Engineer: The target is ribosomal RNA small subunit methyltransferase H from the Patescibacteria group.

Target sequence: MNNKTHQPVMLKEAIDALQVKAGRWYVDATFGRGGHSQAILDQGGRVVGLDFDEQTIDLARRRFSEALENNSLILVRENFDKLTQIIEQLKQEKVLSGQIWGILFDFGTSTDQLMAEDRGLSFEHRQAKLDMRLDNRLGVKASDLLKVLTVKQLTQIFEDLGGEEQAKKIAKAIVRVRENNPADLEVVGSLVALISANKSRRSGHLHPATKVFQALRIAVNDELDNIERVLPQALALVNPGGRIVTIAFHEGEDRPVKQIFAEWEEQEKGVRISKKPIQPTETEINQNPRSRSAKLRIFERKE

Starting minibinder: MSEEEIRREIERLIDRIAEVDPAFAERVAGDEELLELMRESKFPIDVLRVLLWLYRRGGITAEELKEQLRAARGE

Computed backbone of the complex, before any changes:
């Protein structure tokens, strides 16, 4: 296993922003491989780690067994949009005692899981049907969305949910194929080929299809407004003087964070530690190219 | 899916939108033409979810959405 593909983004900056102190509780809302959480634990902090992915949580339970046994880490398999419910339940069960002093969101964690995982949601399964549903009992497949959305609508989805720079070109190609040979939209490999043919593959560090597939997965699985749903919960849960730290990887993730933090500061609910996002160093970008687009923001709750 | 089930699914959809944007949810809930078009459309509920999300974010206008829904109820 090559650890370079799973390096935590902006580790030093995130941990510094959280102001970790021994004995205090922090939420890692996007646990992933646990890199940020390990750094919190190393400084004597305690962690509530969330991840919706069963394989990620199972691996984390084995890798962090000592922290779980001594109660410095609590792992919960759940979507972070239910943050209040999770924290209230842990307090009612007396598993979590004390105040939360920081909450971390790394919105790029799901993209890494898509890239690194053989999940049936991956674009590497070329013969698979274009589905992407996590729960296939109900709902719409990714192919269904491609068959009904307009160029304008697809463009916005690919831009806002995936950060795709060639969104309009790809959307036009999808609609053309829909009109001429709609069966091509039902197979993963056909969509991957369409995307690849409509992008300049310069010095990209991601597979050409990554951003489109991320956008479609979000749309299919009702993840559309998770940032807007969770940030108010995080503010209510973090102790006064505590901090919310976010890492966003494209404008669709960063814009709602920026707007919400600015609005909260105007409402005198706290302060932005900086108005401008913190960005990775050139050294980090060279060592971890997926960090290139990262923007870290910090809000400190007032009282 | 029965008419009553469709109505309930649309109500749940609007309730979920209200979690992040109560003013928009109220605007959708008060637009009887839009609600009727959504109930009559051939679109699955999850397609309607994506379309309402686009509408809220300015990716389509209310009139564009209604036109699309009218076209979909054909056949």
């Amino acid at each position: 296993m090559n650890n370079k593909t799973h390096q935590p983004v902006m580790l030093k900056e995130a941990i510094d922003a959280l102001q970790v102190k021994a004995g205090r509780w922090y939420v890692d809302a996007t646990f992933g491989r646990g890199g940020h959480s390990q750094a919190i634990l190393d400084q004597g902090g305690r962690v509530v780690g969330l991840d919706f992915d069963e394989q990620t949580i199972d691996l984390a339970r084995r890798r962090f067994s000592e922290a779980l046994e001594n109660n410095s880490l609590i792992l919960v398999r759940e979507n972070f949009d239910k943050l209040t419910q999770i924290i209230e339940q842990l307090k009612q069960e007396k598993v979590l005692s004390g105040q939360i002093w920081g909450i971390l969101f790394d919105f790029g964690t799901s993209t890494d899981q898509l890239m690194a995982e053989d999940r049936g949601l991956s674009f590497e399964h070329r013969q698979a049907k274009l589905d992407m549903r996590l729960d296939n009992r109900l709902g719409v497949k990714a192919s269904d969305l491609l068959k009904v959305l307009t160029v304008k609508q697809l463009t916005q989805i690919f831009e806002d949910l995936g950060g795709e720079e060639q969104a309009k070109k790809i959307a036009k190609a999808i609609v053309r194929v829909r009109e001429n040979n709609p069966a091509d939209l039902e197979v993963v490999g056909s969509l991957v080929a369409l995307i690849s043919a409509n992008k300049s593959r310069r010095s990209g560090h991601l597979h050409p299809a990554t951003k489109v597939f991320q956008a479609l997965r979000i749309a299919v699985n009702d993840e559309l407004d998770n940032i807007e749903r969770v940030l108010p919960q995080a503010l209510a849960l973090v102790n006064p003087g505590g901090r919310i730290v976010t890492i966003a990887f494209h404008e669709g993730e960063d814009r709602p964070v920026k707007q919400i933090f600015a609005e909260w500061e105007e409402q005198e609910k706290g302060v932005r530690i900086s108005k401008k996002p913190i960005q990775p160093t050139e050294t980090e970008i060279n060592q971890n190219p997926r960090s290139r687009s990262a923007k870290l923001r910090i809000f400190e709750r007032k009282e | 899916m029965s008419e009553e089930e469709i109505r309930r699914e649309i109500e749940r959809l609007i309730d979920r939108i209200a979690e992040v944007d109560p003013a928009f949810a109220e605007r959708v809930a008060g637009d009887e033409e839009l609600l009727e078009l959504m109930r009559e459309s051939k679109f699955p509920i999850d397609v309607l979810r994506v379309l309402l999300w686009l509408y809220r974010r300015g990716g389509i206008t209310a009139e564009e959405l209604k036109e699309q829904l009218r076209a979909a109820r054909g056949e």

Analyst: All structures and effects on binding here are computed predictions, not measurements.

Engineer: The binder's Gln68, in helix 5, hydrogen-bonds to target Gln153 and the backbone of Val148. Could p.Gln68Gly boost binding?

Analyst: No, predicted binding falls sharply. Glycine makes no steady contact, and binder Val50 also loses target Leu145. This position probably needs a side chain that reaches the target, and glycine may loosen the helix too.

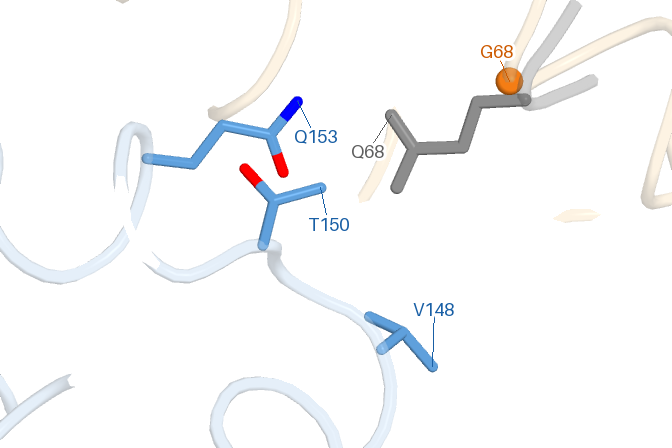
The p.Gln68Gly edit, old side chain gray and new residue orange, with target Val148, Thr150 and Gln153 in blue. Throughout, dashed lines are the polar contacts of just the one model drawn; the description keeps to bonds found in a majority of the models.

Engineer: Binder Leu54, in helix 4, rests against target Gln153, Gln156 and Ile157. Is p.Leu54Phe likely to strengthen binding?

Analyst: No, it is predicted to weaken it. The ring keeps those contacts and adds target Leu149, but binder Glu64 loses its salt bridge to target Lys152. The extra bulk may shift the neighbouring interface.

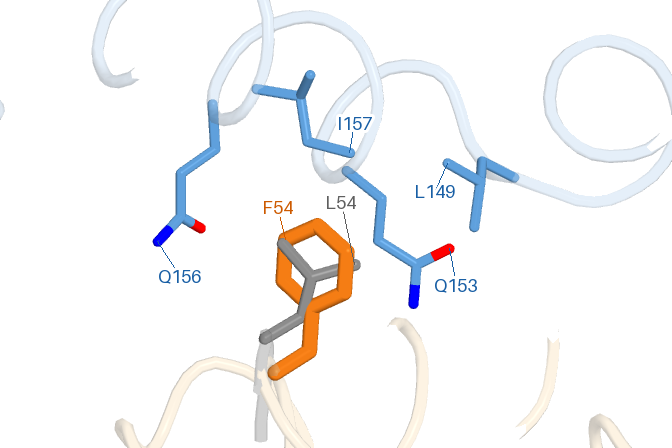
The p.Leu54Phe edit with target Leu149, Gln153, Gln156 and Ile157.

Engineer: Binder Val20, in helix 1, lies against target Asp225, Glu228 and Arg229. Can you tell me whether p.Val20Lys improves or worsens binding?

Analyst: It worsens predicted binding. Lysine forms no salt bridge with either acid and loses target Arg229, whose bonds to binder Arg16 and Glu19 also break. The added positive charge may push that arginine away.

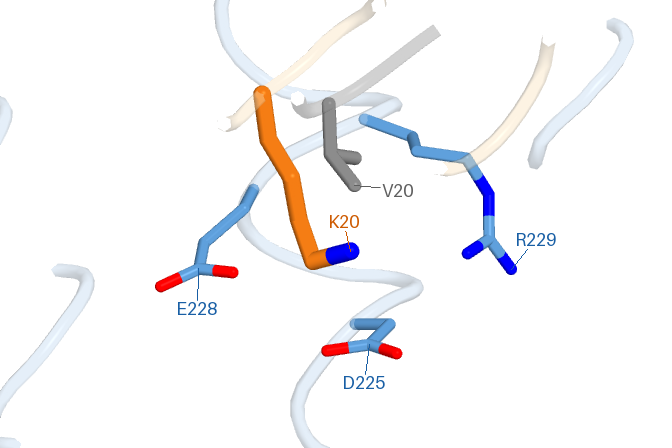
The p.Val20Lys edit with target Asp225, Glu228 and Arg229.

Engineer: Binder Val47, in helix 4, touches target Val140 and Val148. Could p.Val47Met raise affinity?

Analyst: Yes, predicted affinity rises, and this mutant becomes the current lead. Methionine keeps both valines and reaches target Asp144 and Leu145, while binder Leu54 gains target Leu149. The longer chain probably fills this largely hydrophobic patch better.

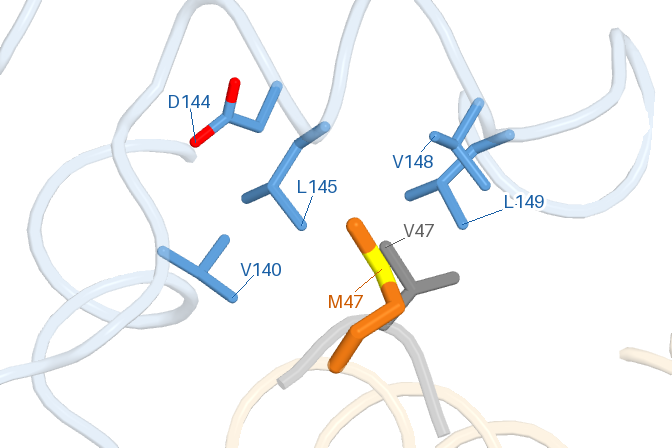
The p.Val47Met edit with target Val140, Asp144, Leu145, Val148 and Leu149.

Engineer: In the current lead, Val20 touches target Glu228. Is p.Val20Ile likely to tighten binding?

Analyst: No, it is predicted to be neutral, so valine stays. Isoleucine touches target Asp225, Glu228 and Arg229, but one more carbon seems to add little on this charged surface.

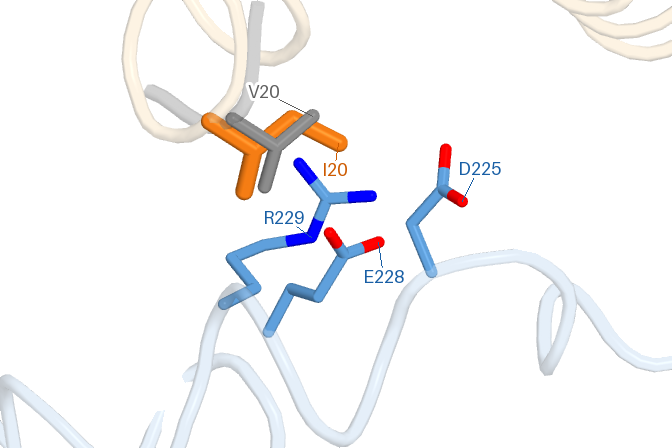
The p.Val20Ile edit with target Asp225, Glu228 and Arg229.

Engineer: Binder Arg57, in helix 4, forms a salt bridge with target Asp160. Does p.Arg57Lys improve or worsen binding?

Analyst: Neither; the prediction looks neutral. Lysine loses the bridge and only grazes target Gln156, which suggests that this bridge contributes little.

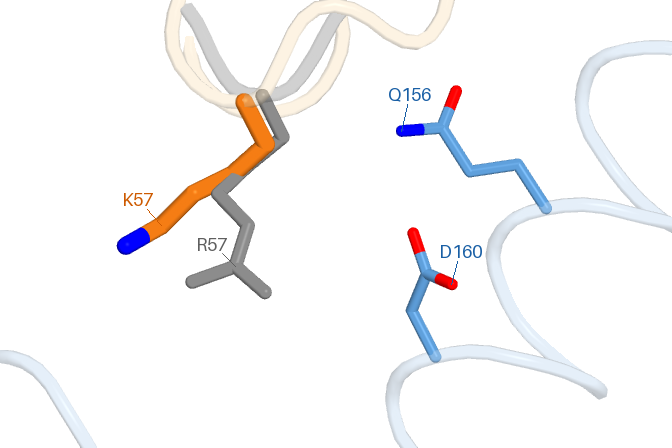
The p.Arg57Lys edit with target Gln156 and Asp160.

Engineer: Binder Arg49, in helix 4, forms a salt bridge with target Asp222 and a hydrogen bond to the Val220 backbone. Could p.Arg49Tyr boost binding?

Analyst: No, modelled binding stays level. Tyrosine instead leans on target Leu224 and hydrogen-bonds to Asp225 and Arg229. The new contacts plausibly offset the lost ones.

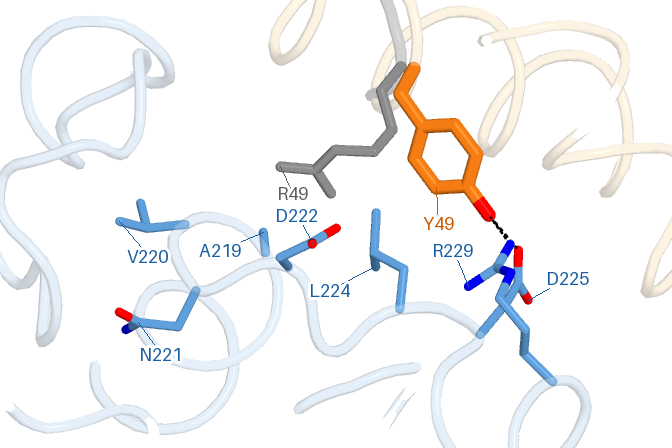
The p.Arg49Tyr edit with target Val220, Asp222, Leu224, Asp225 and Arg229.

Engineer: Binder Met47 sits among target Val140, Asp144, Leu145 and Val148. Is p.Met47Phe likely to strengthen binding?

Analyst: No, expected binding is about the same, so methionine stays. Phenylalanine trades target Asp144 for Leu149 and keeps the rest. Either large hydrophobic side chain apparently covers the patch.

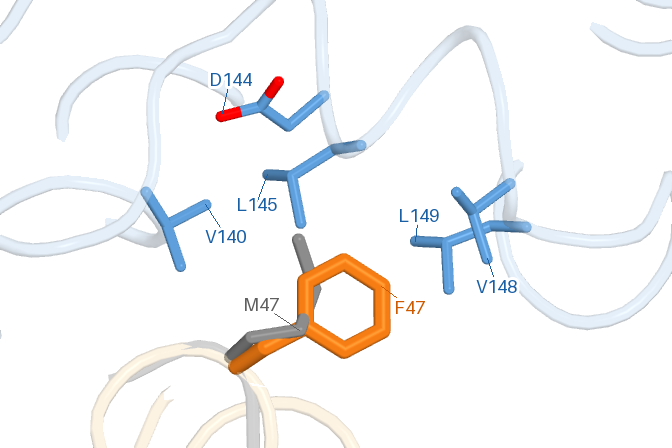
The p.Met47Phe edit with target Val140, Asp144, Leu145, Val148 and Leu149.

Engineer: Binder Leu51, in helix 4, only brushes target Leu149 and Gln153. Can you tell me whether p.Leu51Gln helps or hurts?

Analyst: Neither, according to the prediction. Glutamine makes similarly faint contact with those two and target Val148. The position seems too peripheral for this change in polarity to matter.

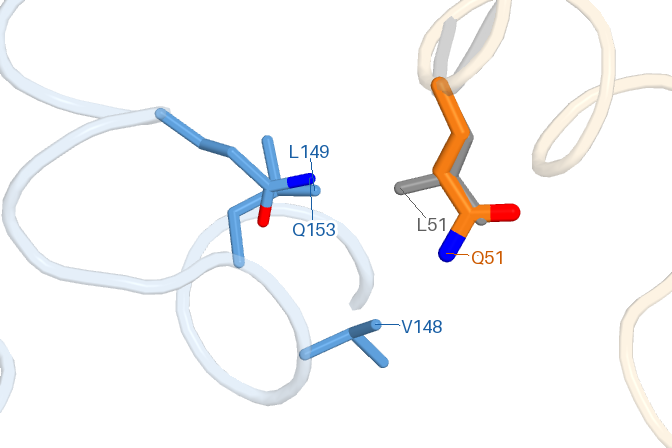
The p.Leu51Gln edit with target Val148, Leu149 and Gln153.

Engineer: The current lead still has Arg49, engaging target Asp222 and the Val220 backbone. Could p.Arg49Lys increase affinity?

Analyst: No, computed affinity holds level. Lysine keeps the salt bridge but drops the backbone bond, while binder Arg57 gains a backbone hydrogen bond with target Gln156. Retaining the charge may be enough to preserve the fit.

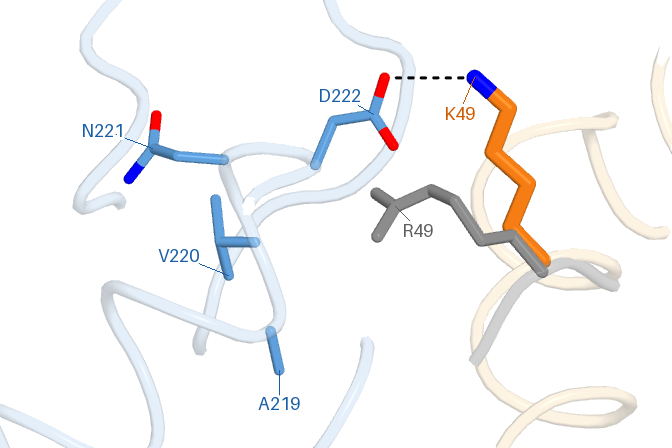
The p.Arg49Lys edit with target Ala219, Val220, Asn221 and Asp222.

Engineer: Binder Trp53, in helix 4, presses against target Asp160, Leu161 and Leu224. Is p.Trp53Arg likely to strengthen binding?

Analyst: Yes, binding is predicted to strengthen, and the edit joins p.Val47Met in the current lead. Arginine forms salt bridges with target Asp160 and Asp225. Its charge suits these acids, though the benefit could also come from replacing a bulky ring with a flexible chain.

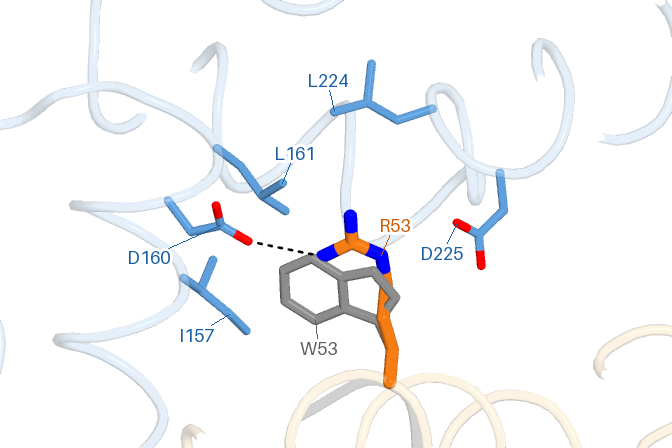
The p.Trp53Arg edit with target Asp160, Leu161, Leu224 and Asp225.

Engineer: Binder Gln68 now hydrogen-bonds only to target Gln153. Does p.Gln68Tyr improve or worsen binding?

Analyst: Neither; modelled binding is similar. Tyrosine bonds to the backbone of target Val148 and rests on Thr150 and Gln153, while binder Ile60 loses target Gln153. Unlike glycine, it still reaches the target, which may be why it is tolerated.

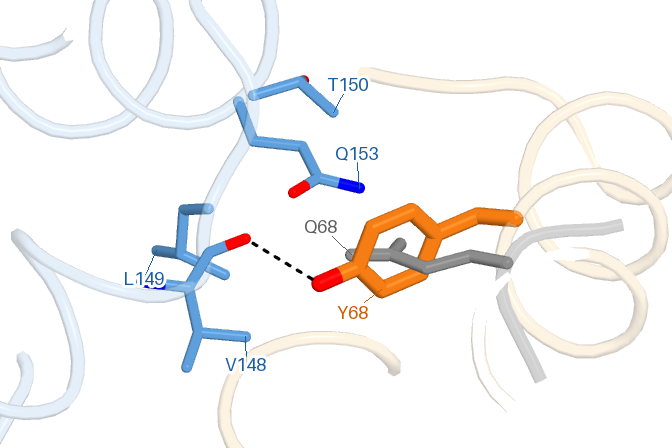
The p.Gln68Tyr edit with target Val148, Thr150 and Gln153.

Engineer: Binder Arg53 bridges target Asp160 and Asp225. Could p.Arg53Met boost binding?

Analyst: No, predicted binding stays level, and arginine is kept. Methionine loses both bridges and just skims target Leu161 and Ala219. Nearby contacts rearrange, with binder Arg56 gaining target Glu228 and binder Arg57 losing target Asp160. The earlier gain may therefore owe more to removing tryptophan than to adding charge.

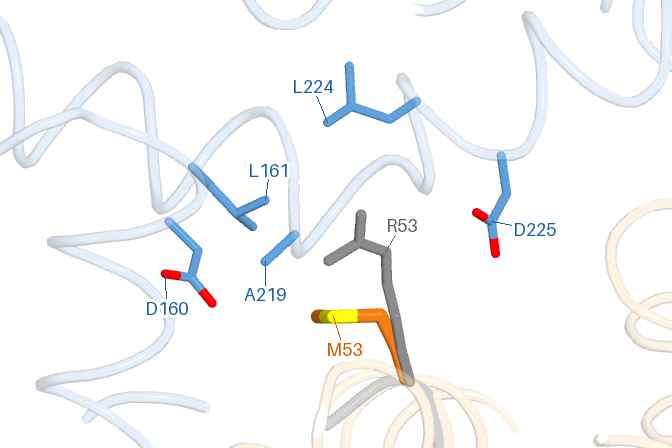
The p.Arg53Met edit with target Asp160, Leu161, Ala219 and Asp225.

Engineer: Binder Arg49 now bonds to the backbones of target Ala219 and Val220, besides pairing with Asp222. Is p.Arg49Trp likely to tighten binding?

Analyst: No, weaker binding is expected. Tryptophan makes only a hydrogen bond to target Asp222. Binder Arg16 and Arg53 gain contacts there, but Arg16 and Glu19 lose their bonds to target Arg229. Since tyrosine is tolerated, the larger ring is a likelier cause than the lost charge.

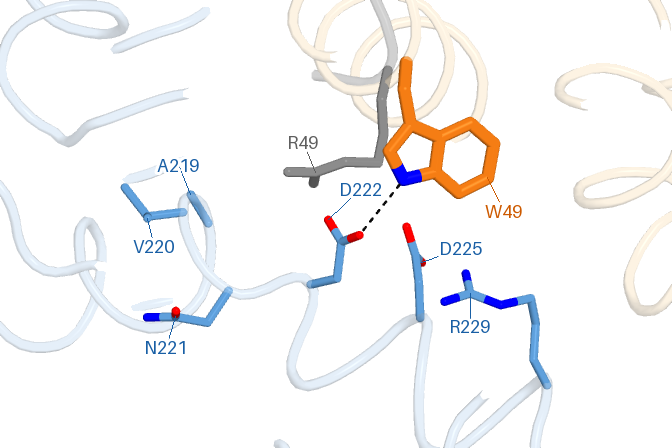
The p.Arg49Trp edit with target Ala219, Val220, Asp222 and Arg229.

Engineer: Binder Asp46, in helix 4, nestles against target loop residues Gly139 and Val140 and hydrogen-bonds to the Gly139 backbone. Can you tell me whether p.Asp46Val improves or worsens binding?

Analyst: It greatly worsens predicted binding. The mutant cannot be placed reliably on the target, so there are no new contacts to explain the drop. Valine's side chain cannot make the hydrogen bond, which may be an important anchor.

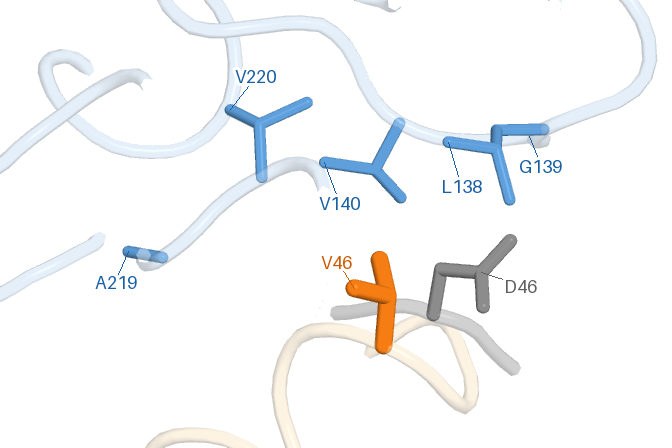
The p.Asp46Val edit with target Leu138, Gly139 and Val140.

Engineer: Val20 in the current lead contacts target Asp225, Glu228 and Arg229. Could p.Val20Glu raise affinity?

Analyst: No, computed affinity drops steeply. Glutamate pairs with target Arg229 but sits close to both acids. Binder Glu19 loses its bridge to target Arg229, and binder Arg16 loses target Asp81. Repulsion and these losses probably outweigh the new bridges made by binder Arg56 and Arg57.

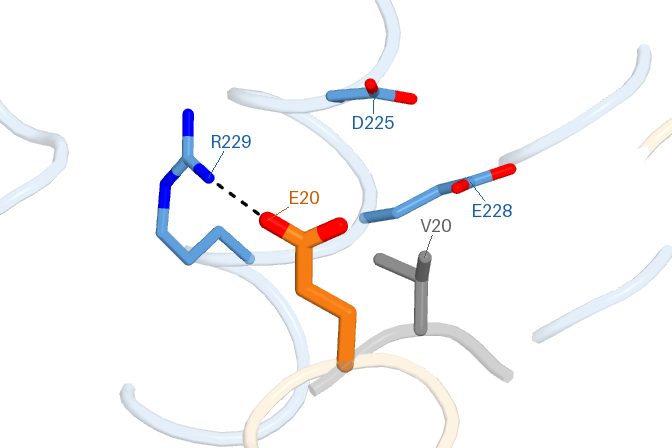
The p.Val20Glu edit with target Asp225, Glu228 and Arg229.

Engineer: Which design comes out best overall?

Analyst: The p.Val47Met/p.Trp53Arg mutant, which has a confidently modelled interface and is predicted to bind far better than the starting design.

Its sequence: MSEEEIRREIERLIDRIAEVDPAFAERVAGDEELLELMRESKFPIDMLRVLLRLYRRGGITAEELKEQLRAARGE

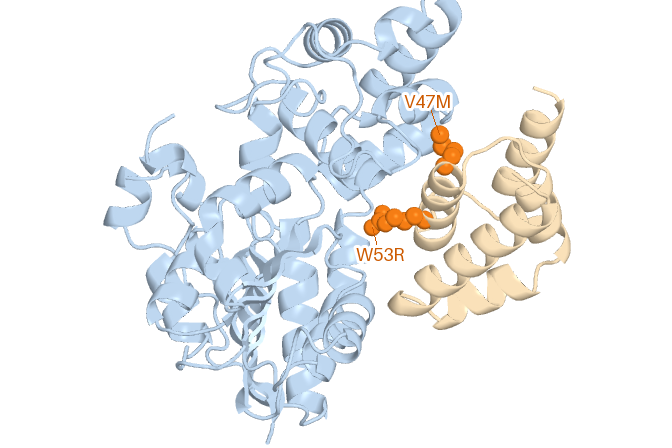
The whole final complex, target pale blue and binder pale orange, with the p.Val47Met/p.Trp53Arg side chains as orange spheres.

Engineer: What does this target want from a binder?

Analyst: The predictions favor an interface centred on binder helix 4. They favor keeping Asp46 against the target's Gly139 backbone, and a large hydrophobic residue at binder position 47, methionine or phenylalanine, over target Val140, Leu145 and Val148. Binder position 53 does better with flexible arginine or methionine than with tryptophan, 49 accepts arginine, lysine or tyrosine, and 54 prefers leucine to phenylalanine.

On the flanks, they favor valine or isoleucine at binder position 20, with neighbouring Arg16 and Glu19 left free to engage target Arg229, and a hydrogen-bonding glutamine or tyrosine at binder position 68. Glutamine at 51 and lysine at 57 make little difference. The predictions argue against lysine at 20 and tryptophan at 49, and most strongly against glutamate at 20, valine at 46 and glycine at 68.